# Mutating a minibinder against a bS18 acetyltransferase

A phenylalanine on one strand of the target offers a binder both a ring to pack against and a backbone to pair with. It belongs to the [ribosomal protein bS18]-alanine N-acetyltransferase of an Acidobacteriota bacterium.

Target sequence: MISNCYFARLTVKDVPALQPLEDQVKLAFWGKENYRRFLEEYPDYFGCKAVLTTDSGKETLIGFFLARAICENLEILKLGVFPGYQRQGIGTALMQNAFAEGIQRGCSRCFLEVRKSNQTAIQFYYSHNFRIAGTRLNYYTDPVEDAWIMERPL

Starting minibinder, 92 residues: NDDDLSAEITLLKANGYYFLLVQLYDEDGDELDRVMFMLDDDFTLPDNDEAWSNAFENYPELKEEVKEAAEKHFGIKLSDSNITYKAKKYIN

Predicted complex (target, then binder):
């Protein structure tokens, strides 16, 4: 169990650390300027970082999410945990943080898209009470693949 | 300065894990910030002082009060229900 991990707002200062994590967990690359705009210019966007702290105080970003809250809808745009730290509650903490902020912002529903082939992520979302709500044909590229839309109430 | 800042400290349980959620509010009730810690299975608070200091970087005078409140209210055997403690701090 990782007990020296804390979770805090994702800020523009964290952007340099996001690309290595994107690469490790095979998330789509957005580039630094897009993250800066989402975190500084668009109030509907927000994120959370998972930070591992050593006894000497050194910090390592080991997971994050980015989400968007518009009206009653919370959309999870990205959620990733570094492979060496998965299945230790970090993804659960990130998800609960997203739900709590979505609720505070007035959302009553959460949704996301996931590759149909990503069974690990799909099982994780099922464990957080998501259900399949639809399909987007040929939504992903490299390779081309359908997405499931999964949703849950908040 | 005597700002009416407040903190809510909530013990959360999800998917077999326990978390300490700390939400900070201004005097109008708007959320200023939040931080969360993972707890061990025996509900022990993190004892890494640097993690606490970093998590409260923007609100350093609340760190010890939040930690003490959490130890007081959650350092004893806890049920599966969420327990919320509210604290109010004036910043001088």
């Amino acid at each position: 169990m990782i007990s020296n991990c804390y979770f805090a707002r994702l800020t523009v200062k964290d952007v340099p650390a996001l690309q290595p994590l994107e690469d490790q967990v095979k998330l789509a690359f957005w580039g630094k300027e897009n993250y800066r705009r989402f975190l500084e210019e668009y109030p509907d966007y927000f994120g959370c970082k998972a930070v591992l702290t050593t006894d000497s105080g050194k910090e390592t970003l080991i997971g994050f999410f980015l989400a968007r809250a518009i009206c009653e809808n919370l959309e999870i745009l990205k959620l990733g945990v570094f492979p060496g730290y998965q299945r230790q509650g970090i993804g659960t903490a990130l998800m609960q943080n997203a739900f709590a902020e979505g609720i505070q912002r007035g959302c009553s529903r959460c949704f996301l898209e996931v590759r149909k082939s990503n069974q690990t992520a799909i099982q994780f979302y099922y464990s957080h009470n998501f259900r399949i709500a639809g399909t987007r044909l040929n939504y992903y590229t490299d390779p081309v693949e359908d997405a499931w839309i999964m949703e849950r109430p908040l | 300065n005597d700002d009416d800042l407040s903190a809510e400290i909530t013990l959360l349980k999800a998917n077999g894990y326990y978390f300490l959620l700390v939400q900070l509010y201004d005097e109008d009730g708007d959320e200023l910030d939040r931080v969360m810690f993972m707890l061990d299975d025996d509900f022990t608070l993190p004892d890494n002082d640097e993690a606490w200091s970093n998590a409260f970087e923007n609100y350093p005078e609340l760190k010890e009060e939040v930690k003490e409140a959490a130890e007081k209210h959650f350092g004893i055997k806890l049920s599966d229900s969420n327990i919320t403690y509210k604290a109010k701090k004036y910043i001088n």

All structures and binding changes described here are computed predictions, not laboratory measurements. Each variant is made from the baseline, the best design up to that point, and compared with it.

## 1. E31F

The binder's E31 sits in a loop and only grazes Q104 on a target helix. Introducing E31F greatly raises the predicted affinity, and this variant becomes the baseline.

F31 packs against Q104. Elsewhere, binder R34 gains a hydrogen bond to the backbone of target A100, while binder N48 loses its bond to the backbone of target T53. The ring probably covers the glutamine better, and removing a negative charge near target E101 may also help.

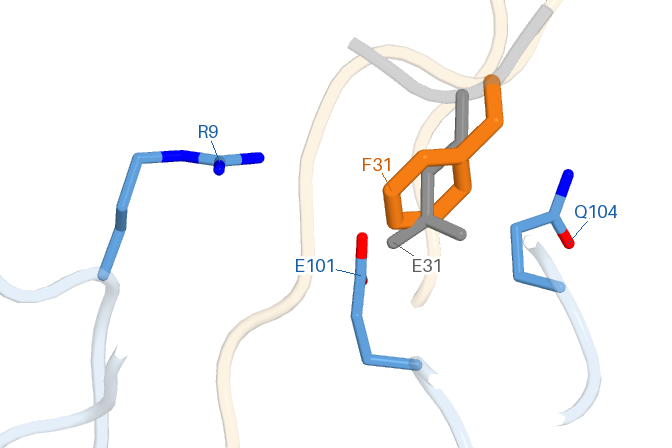
E31F near target R9, E101 and Q104, with the old side chain in gray, the new one in orange and target residues in blue. Only one of the repeated predictions is pictured each time, with dashes for its possible hydrogen bonds; the description keeps to bonds found in a majority of the models.

## 2. R34E

R34, on the binder's third strand, packs against target A100 and E101, hydrogen bonds to the A100 backbone and forms a salt bridge with E101. Given R34E, the variant is expected to fall far short of the baseline in binding, and it is dropped.

The variant cannot be placed on the target with confidence, so its contacts are unknown. Repulsion between the new glutamate and E101 is a likely cause.

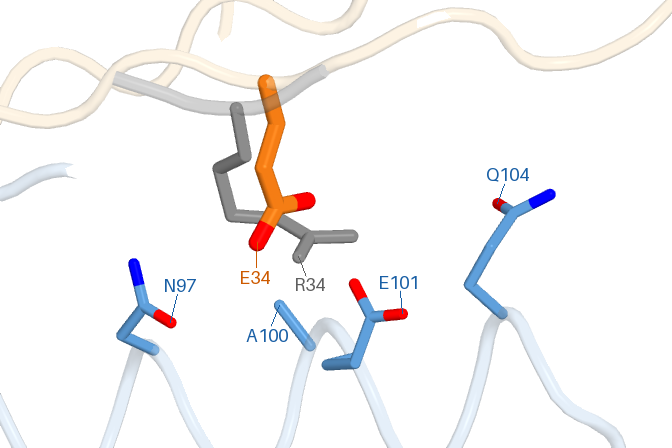
R34E laid onto the earlier design's pose, with target N97, A100, E101 and Q104.

## 3. A14S

A14, on the binder's first strand, rests against target Q96. Set against the baseline, A14S is equivalent in predicted binding and is not carried forward.

The serine keeps the packing and adds a hydrogen bond to Q96. That bond may do little more than replace bonds to water.

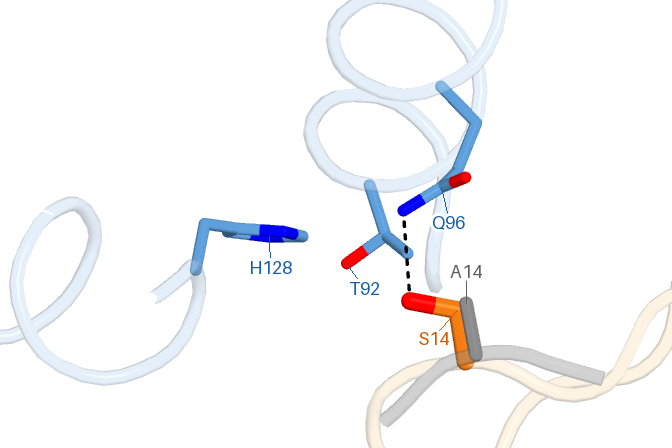
A14S with target T92, Q96 and H128.

## 4. N48Y

The binder's loop residue N48 packs against target N4. Evaluated with N48Y, the binder is predicted to bind about as strongly as the baseline, which stays in place.

Y48 lies against target N4, T53, T54 and D55, and its backbone hydrogen bonds to N4. Binder P46 and D47 also pick up contacts with N4. This patch seems peripheral, since covering more of it brings no clear gain.

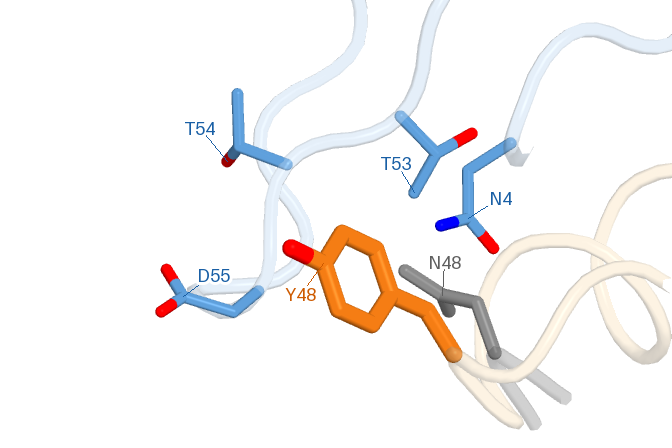
N48Y with target N4, T53, T54 and D55.

## 5. Y17L

Y17, on the binder's second strand, hydrogen bonds to the backbone of target R87 and lies against Q88, G89 and T92. Introducing Y17L leaves the predicted affinity about the same, and the baseline keeps its tyrosine.

The leucine only brushes target M1, G89 and T92, and binder M38 loses its backbone pairing with target C5. Although the tyrosine looks well engaged, its ring and hydroxyl appear dispensable.

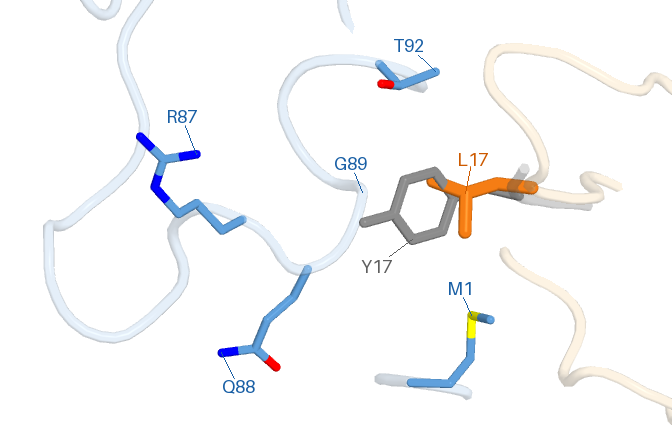
Y17L with target M1, R87, Q88, G89 and T92.

## 6. R34S

This mutation puts a small, neutral side chain in place of binder R34, which contacts target A100 and forms the salt bridge with E101. Given R34S, the variant is expected to roughly equal the baseline in binding, so R34 stays.

S34 hydrogen bonds to target N97. Binder Y25 now packs against and hydrogen bonds to target Q104, and binder F31 reaches E101. These contacts may compensate for the arginine. The comparison suggests that R34E suffers more from its negative charge than from the missing salt bridge.

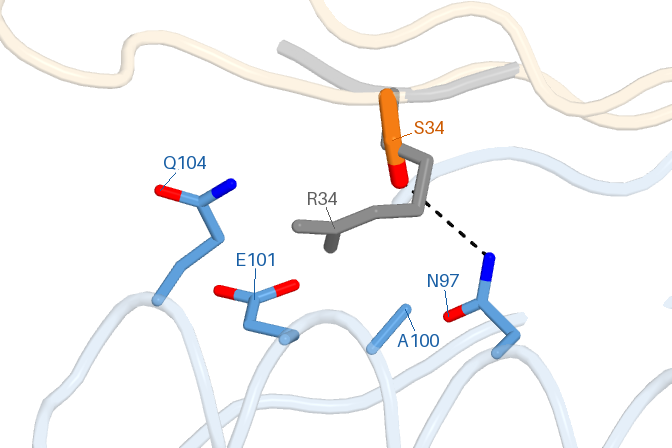
R34S with target N97, A100, E101 and Q104.

## 7. A51S

A51, in the binder's first helix, touches target T53. Compared with the baseline, A51S comes out equivalent in computed binding and is set aside.

The serine makes only glancing contact with target N4, Y6 and T53, which suggests that the alanine's packing contributes little.

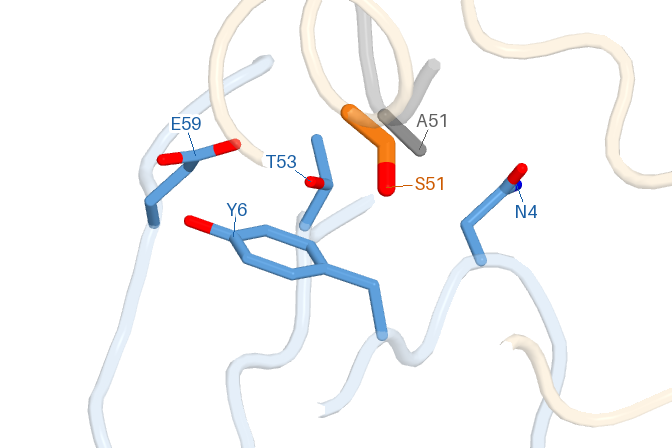
A51S with target N4, Y6, T53 and E59.

## 8. N54H

In the same binder helix, N54 packs against target Y6 and E59 and hydrogen bonds to E59. With N54H, the binder is modelled to bind about as strongly as the baseline, and the mutation is not kept.

Histidine preserves those interactions and also reaches target G57. Both side chains can donate a hydrogen bond to a carboxylate, which probably makes them interchangeable here.

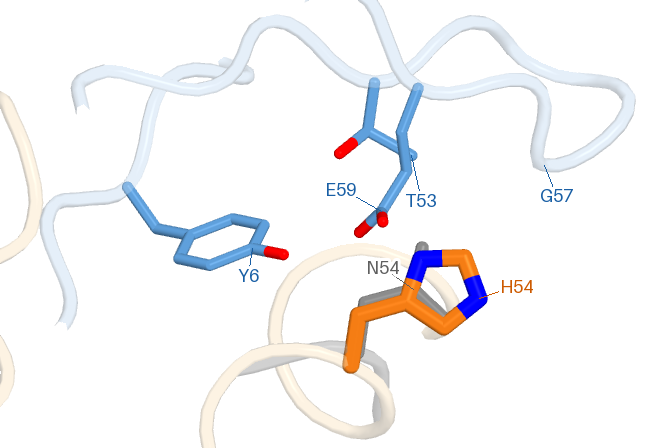
N54H with target Y6, T53, G57 and E59.

## 9. D40H

The binder's loop residue D40 skims target M1 and S3. Introducing D40H has little effect on predicted affinity, so the baseline is unchanged.

The histidine settles against S3, but a contact with so small a polar residue probably buries too little surface to matter.

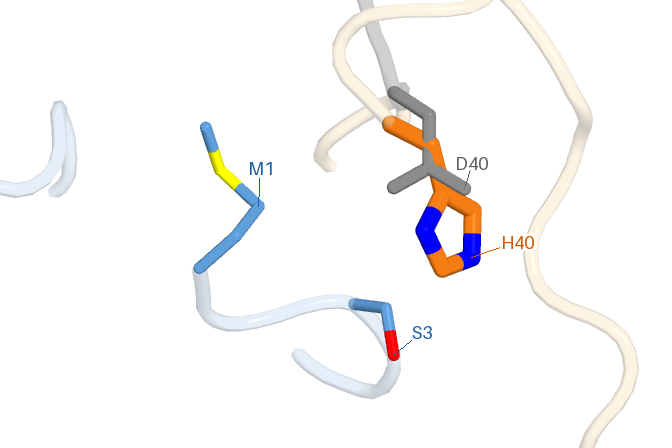
D40H with target M1 and S3.

## 10. A55M

A55, in the binder's first helix, packs against target Y6. Given A55M, the variant is expected to fall short of the baseline in binding, and it is discarded.

M55 finds no stable partner on the target. Binder N48 and A51 lose their respective contacts with target N4 and T53, while binder M36 gains contact with target Q96. The longer side chain may not fit where alanine sits, although these contact changes alone do not establish why the prediction worsens.

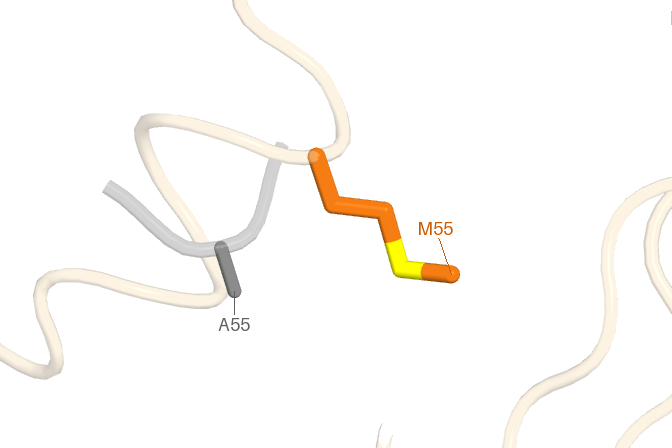
A55M, with the old binder laid onto the new pose and no target residue close enough to draw.

## 11. A55R

Here the same binder alanine, resting against target Y6, gives way to a long, positively charged side chain. Against the baseline, A55R is better in predicted binding. The new baseline carries both E31F and A55R.

R55 makes no lasting contact with the target, but the pose shifts. Binder L20 and F37 now pack against target I2, and binder M36 against target Q96. Binder N48, E50 and A51 let go of target N4, G57 and T53, respectively.

Methionine gives up similar contacts without gaining I2, so the new hydrophobic packing is a plausible source of the improvement. The contacts do not reveal why arginine favors this pose.

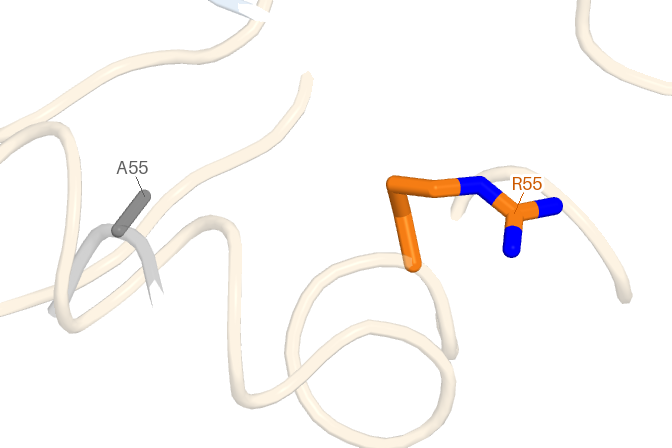
A55R, with the old binder laid onto the new pose and no target residue close enough to draw.

## 12. N58D

N58, also in the binder's first helix, has no consistent contact with the target. Evaluated with N58D, the binder is predicted to bind far more weakly than the baseline, and N58 is retained.

The aspartate has no steady partner either. However, binder L20 and F37 lose target I2, and binder M38 loses its backbone pairing with target S3. The added negative charge may indirectly disfavor the pose that engages the start of the target chain, though the mechanism is unclear.

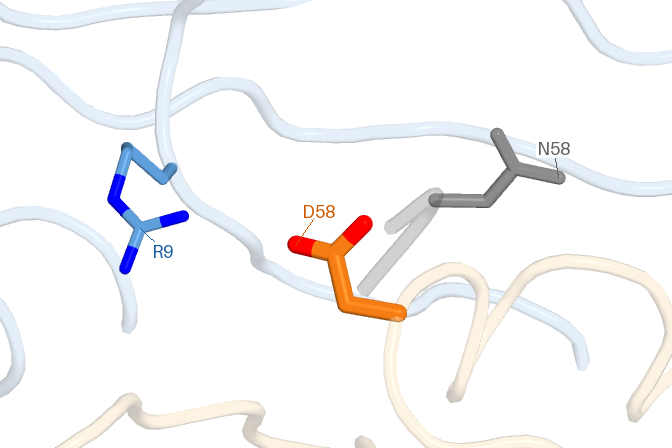
N58D with target R9, the old binder laid onto the new pose.

## 13. A14S

Binder A14 still rests against target Q96 in the baseline that includes A55R. Introducing A14S in this setting keeps the predicted affinity about level, and alanine remains.

Serine again packs against Q96 and hydrogen bonds to it. In both poses, the bond seems only to repay the cost of taking polar groups out of water.

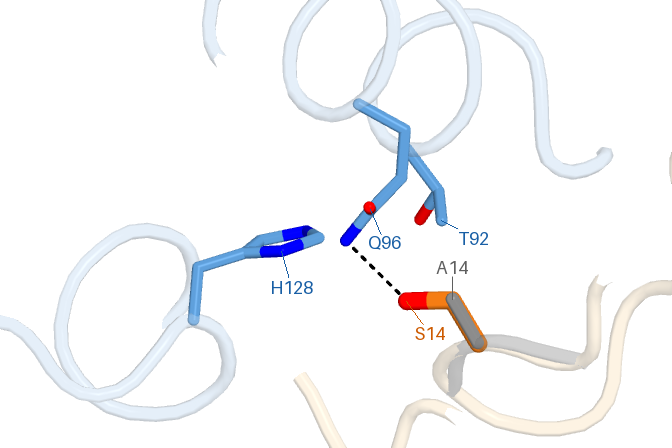
A14S with target T92, Q96 and H128.

## 14. L12F

L12, on the binder's first strand, does not reliably touch the target. Given L12F, the variant is expected to roughly match the baseline in binding and is not adopted.

The ring reaches target Q96, while binder M38 loses its packing against target I90. The gain and loss may offset each other, or both may be minor.

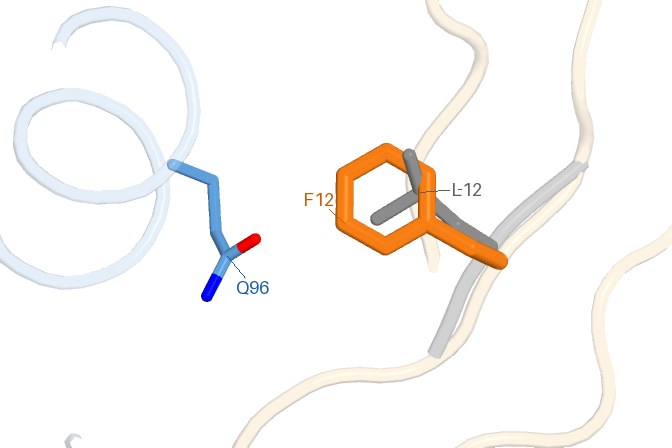
L12F with target Q96.

## 15. Y85F

Y85 lies on the binder's fourth strand, without a stable target contact. Compared with the baseline, Y85F is equivalent in modelled binding, so the tyrosine stays.

Phenylalanine is similarly uninvolved, and the missing hydroxyl probably has no role at the interface.

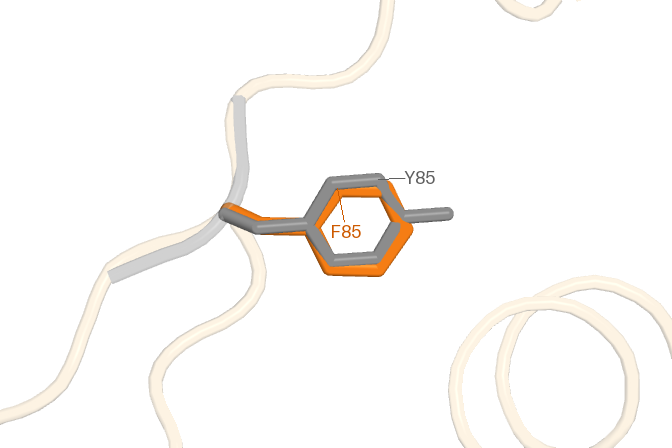
Y85F, with no target residue close enough to draw.

## 16. E68K

E68, in the binder's second helix, has no regular partner on the target. With E68K, the binder is predicted to bind about as strongly as the baseline, which is retained.

The lysine finds no partner either. This charge reversal is probably tolerated because it lies outside the interface.

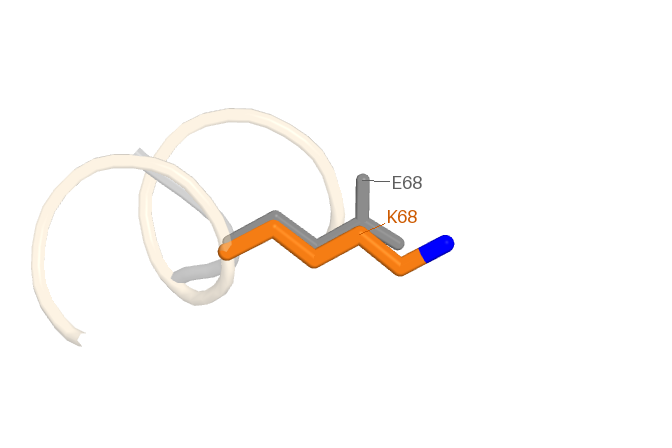
E68K, with no target residue close enough to draw.

## 17. E61D

E61, in the binder's second helix, packs against target M1. Introducing E61D leaves the predicted affinity about where it was, and the mutation is not carried forward.

The shorter aspartate scarcely reaches M1, while binder L12 gains contact with target Q96. The glutamate's extra reach appears to matter little.

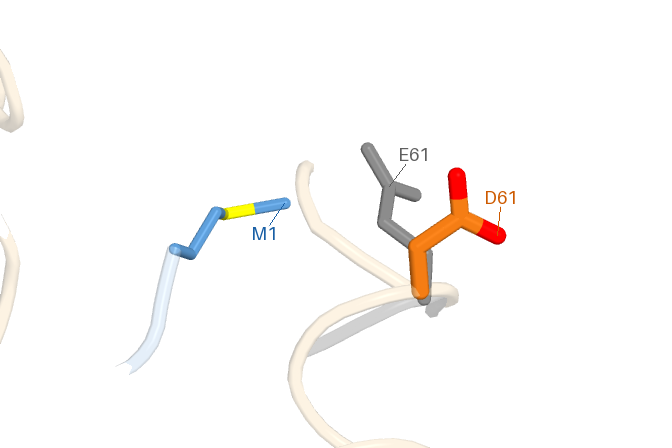
E61D with target M1.

## The final design and what the target favors

The best design is variant 11, which carries E31F and A55R. It is predicted to bind far better than the starting design, and its interface is modelled with confidence.

Final sequence: NDDDLSAEITLLKANGYYFLLVQLYDEDGDFLDRVMFMLDDDFTLPDNDEAWSNRFENYPELKEEVKEAAEKHFGIKLSDSNITYKAKKYIN

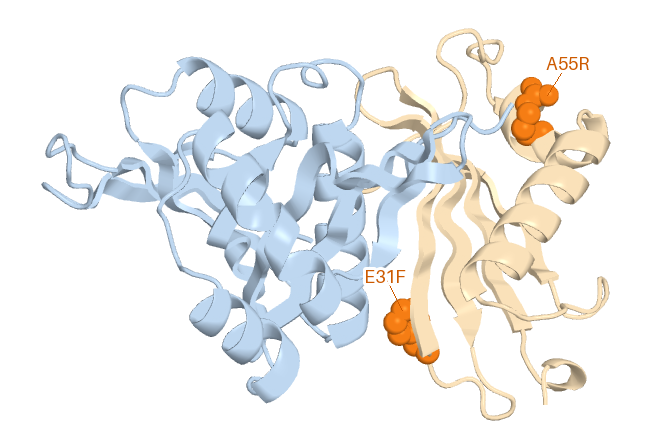
The whole final complex, with the target in pale blue, the binder in pale orange and the side chains changed by E31F and A55R as orange spheres.

The predictions favor a binder whose strand pairs with the target's backbone: binder M36 with target F7, M38 with S3 and C5, and the adjoining loop residue D40 with M1. Hydrophobic side chains surround this pairing. Binder M36 and M38 cover target F7, binder F19 meets target T92 and A93, and binder L20, F37, L39 and V66 gather around target I2. Binder N15 adds hydrogen bonds to target S127 and H128. Apart from D40, these binder positions are not mutated here, so their importance is inferred from the modelled structure.

Among the mutated binder positions, the predictions favor phenylalanine at 31, against target Q104, and arginine at 55, which seems to act through the pose. Position 34 accepts arginine or serine, and position 58 does better with neutral asparagine than with aspartate. The changes to avoid are glutamate at 34, beside target E101, aspartate at 58 and methionine at 55. The extra contacts obtained at binder positions 12, 14, 40, 48 and 54 bring no clear gain in predicted binding.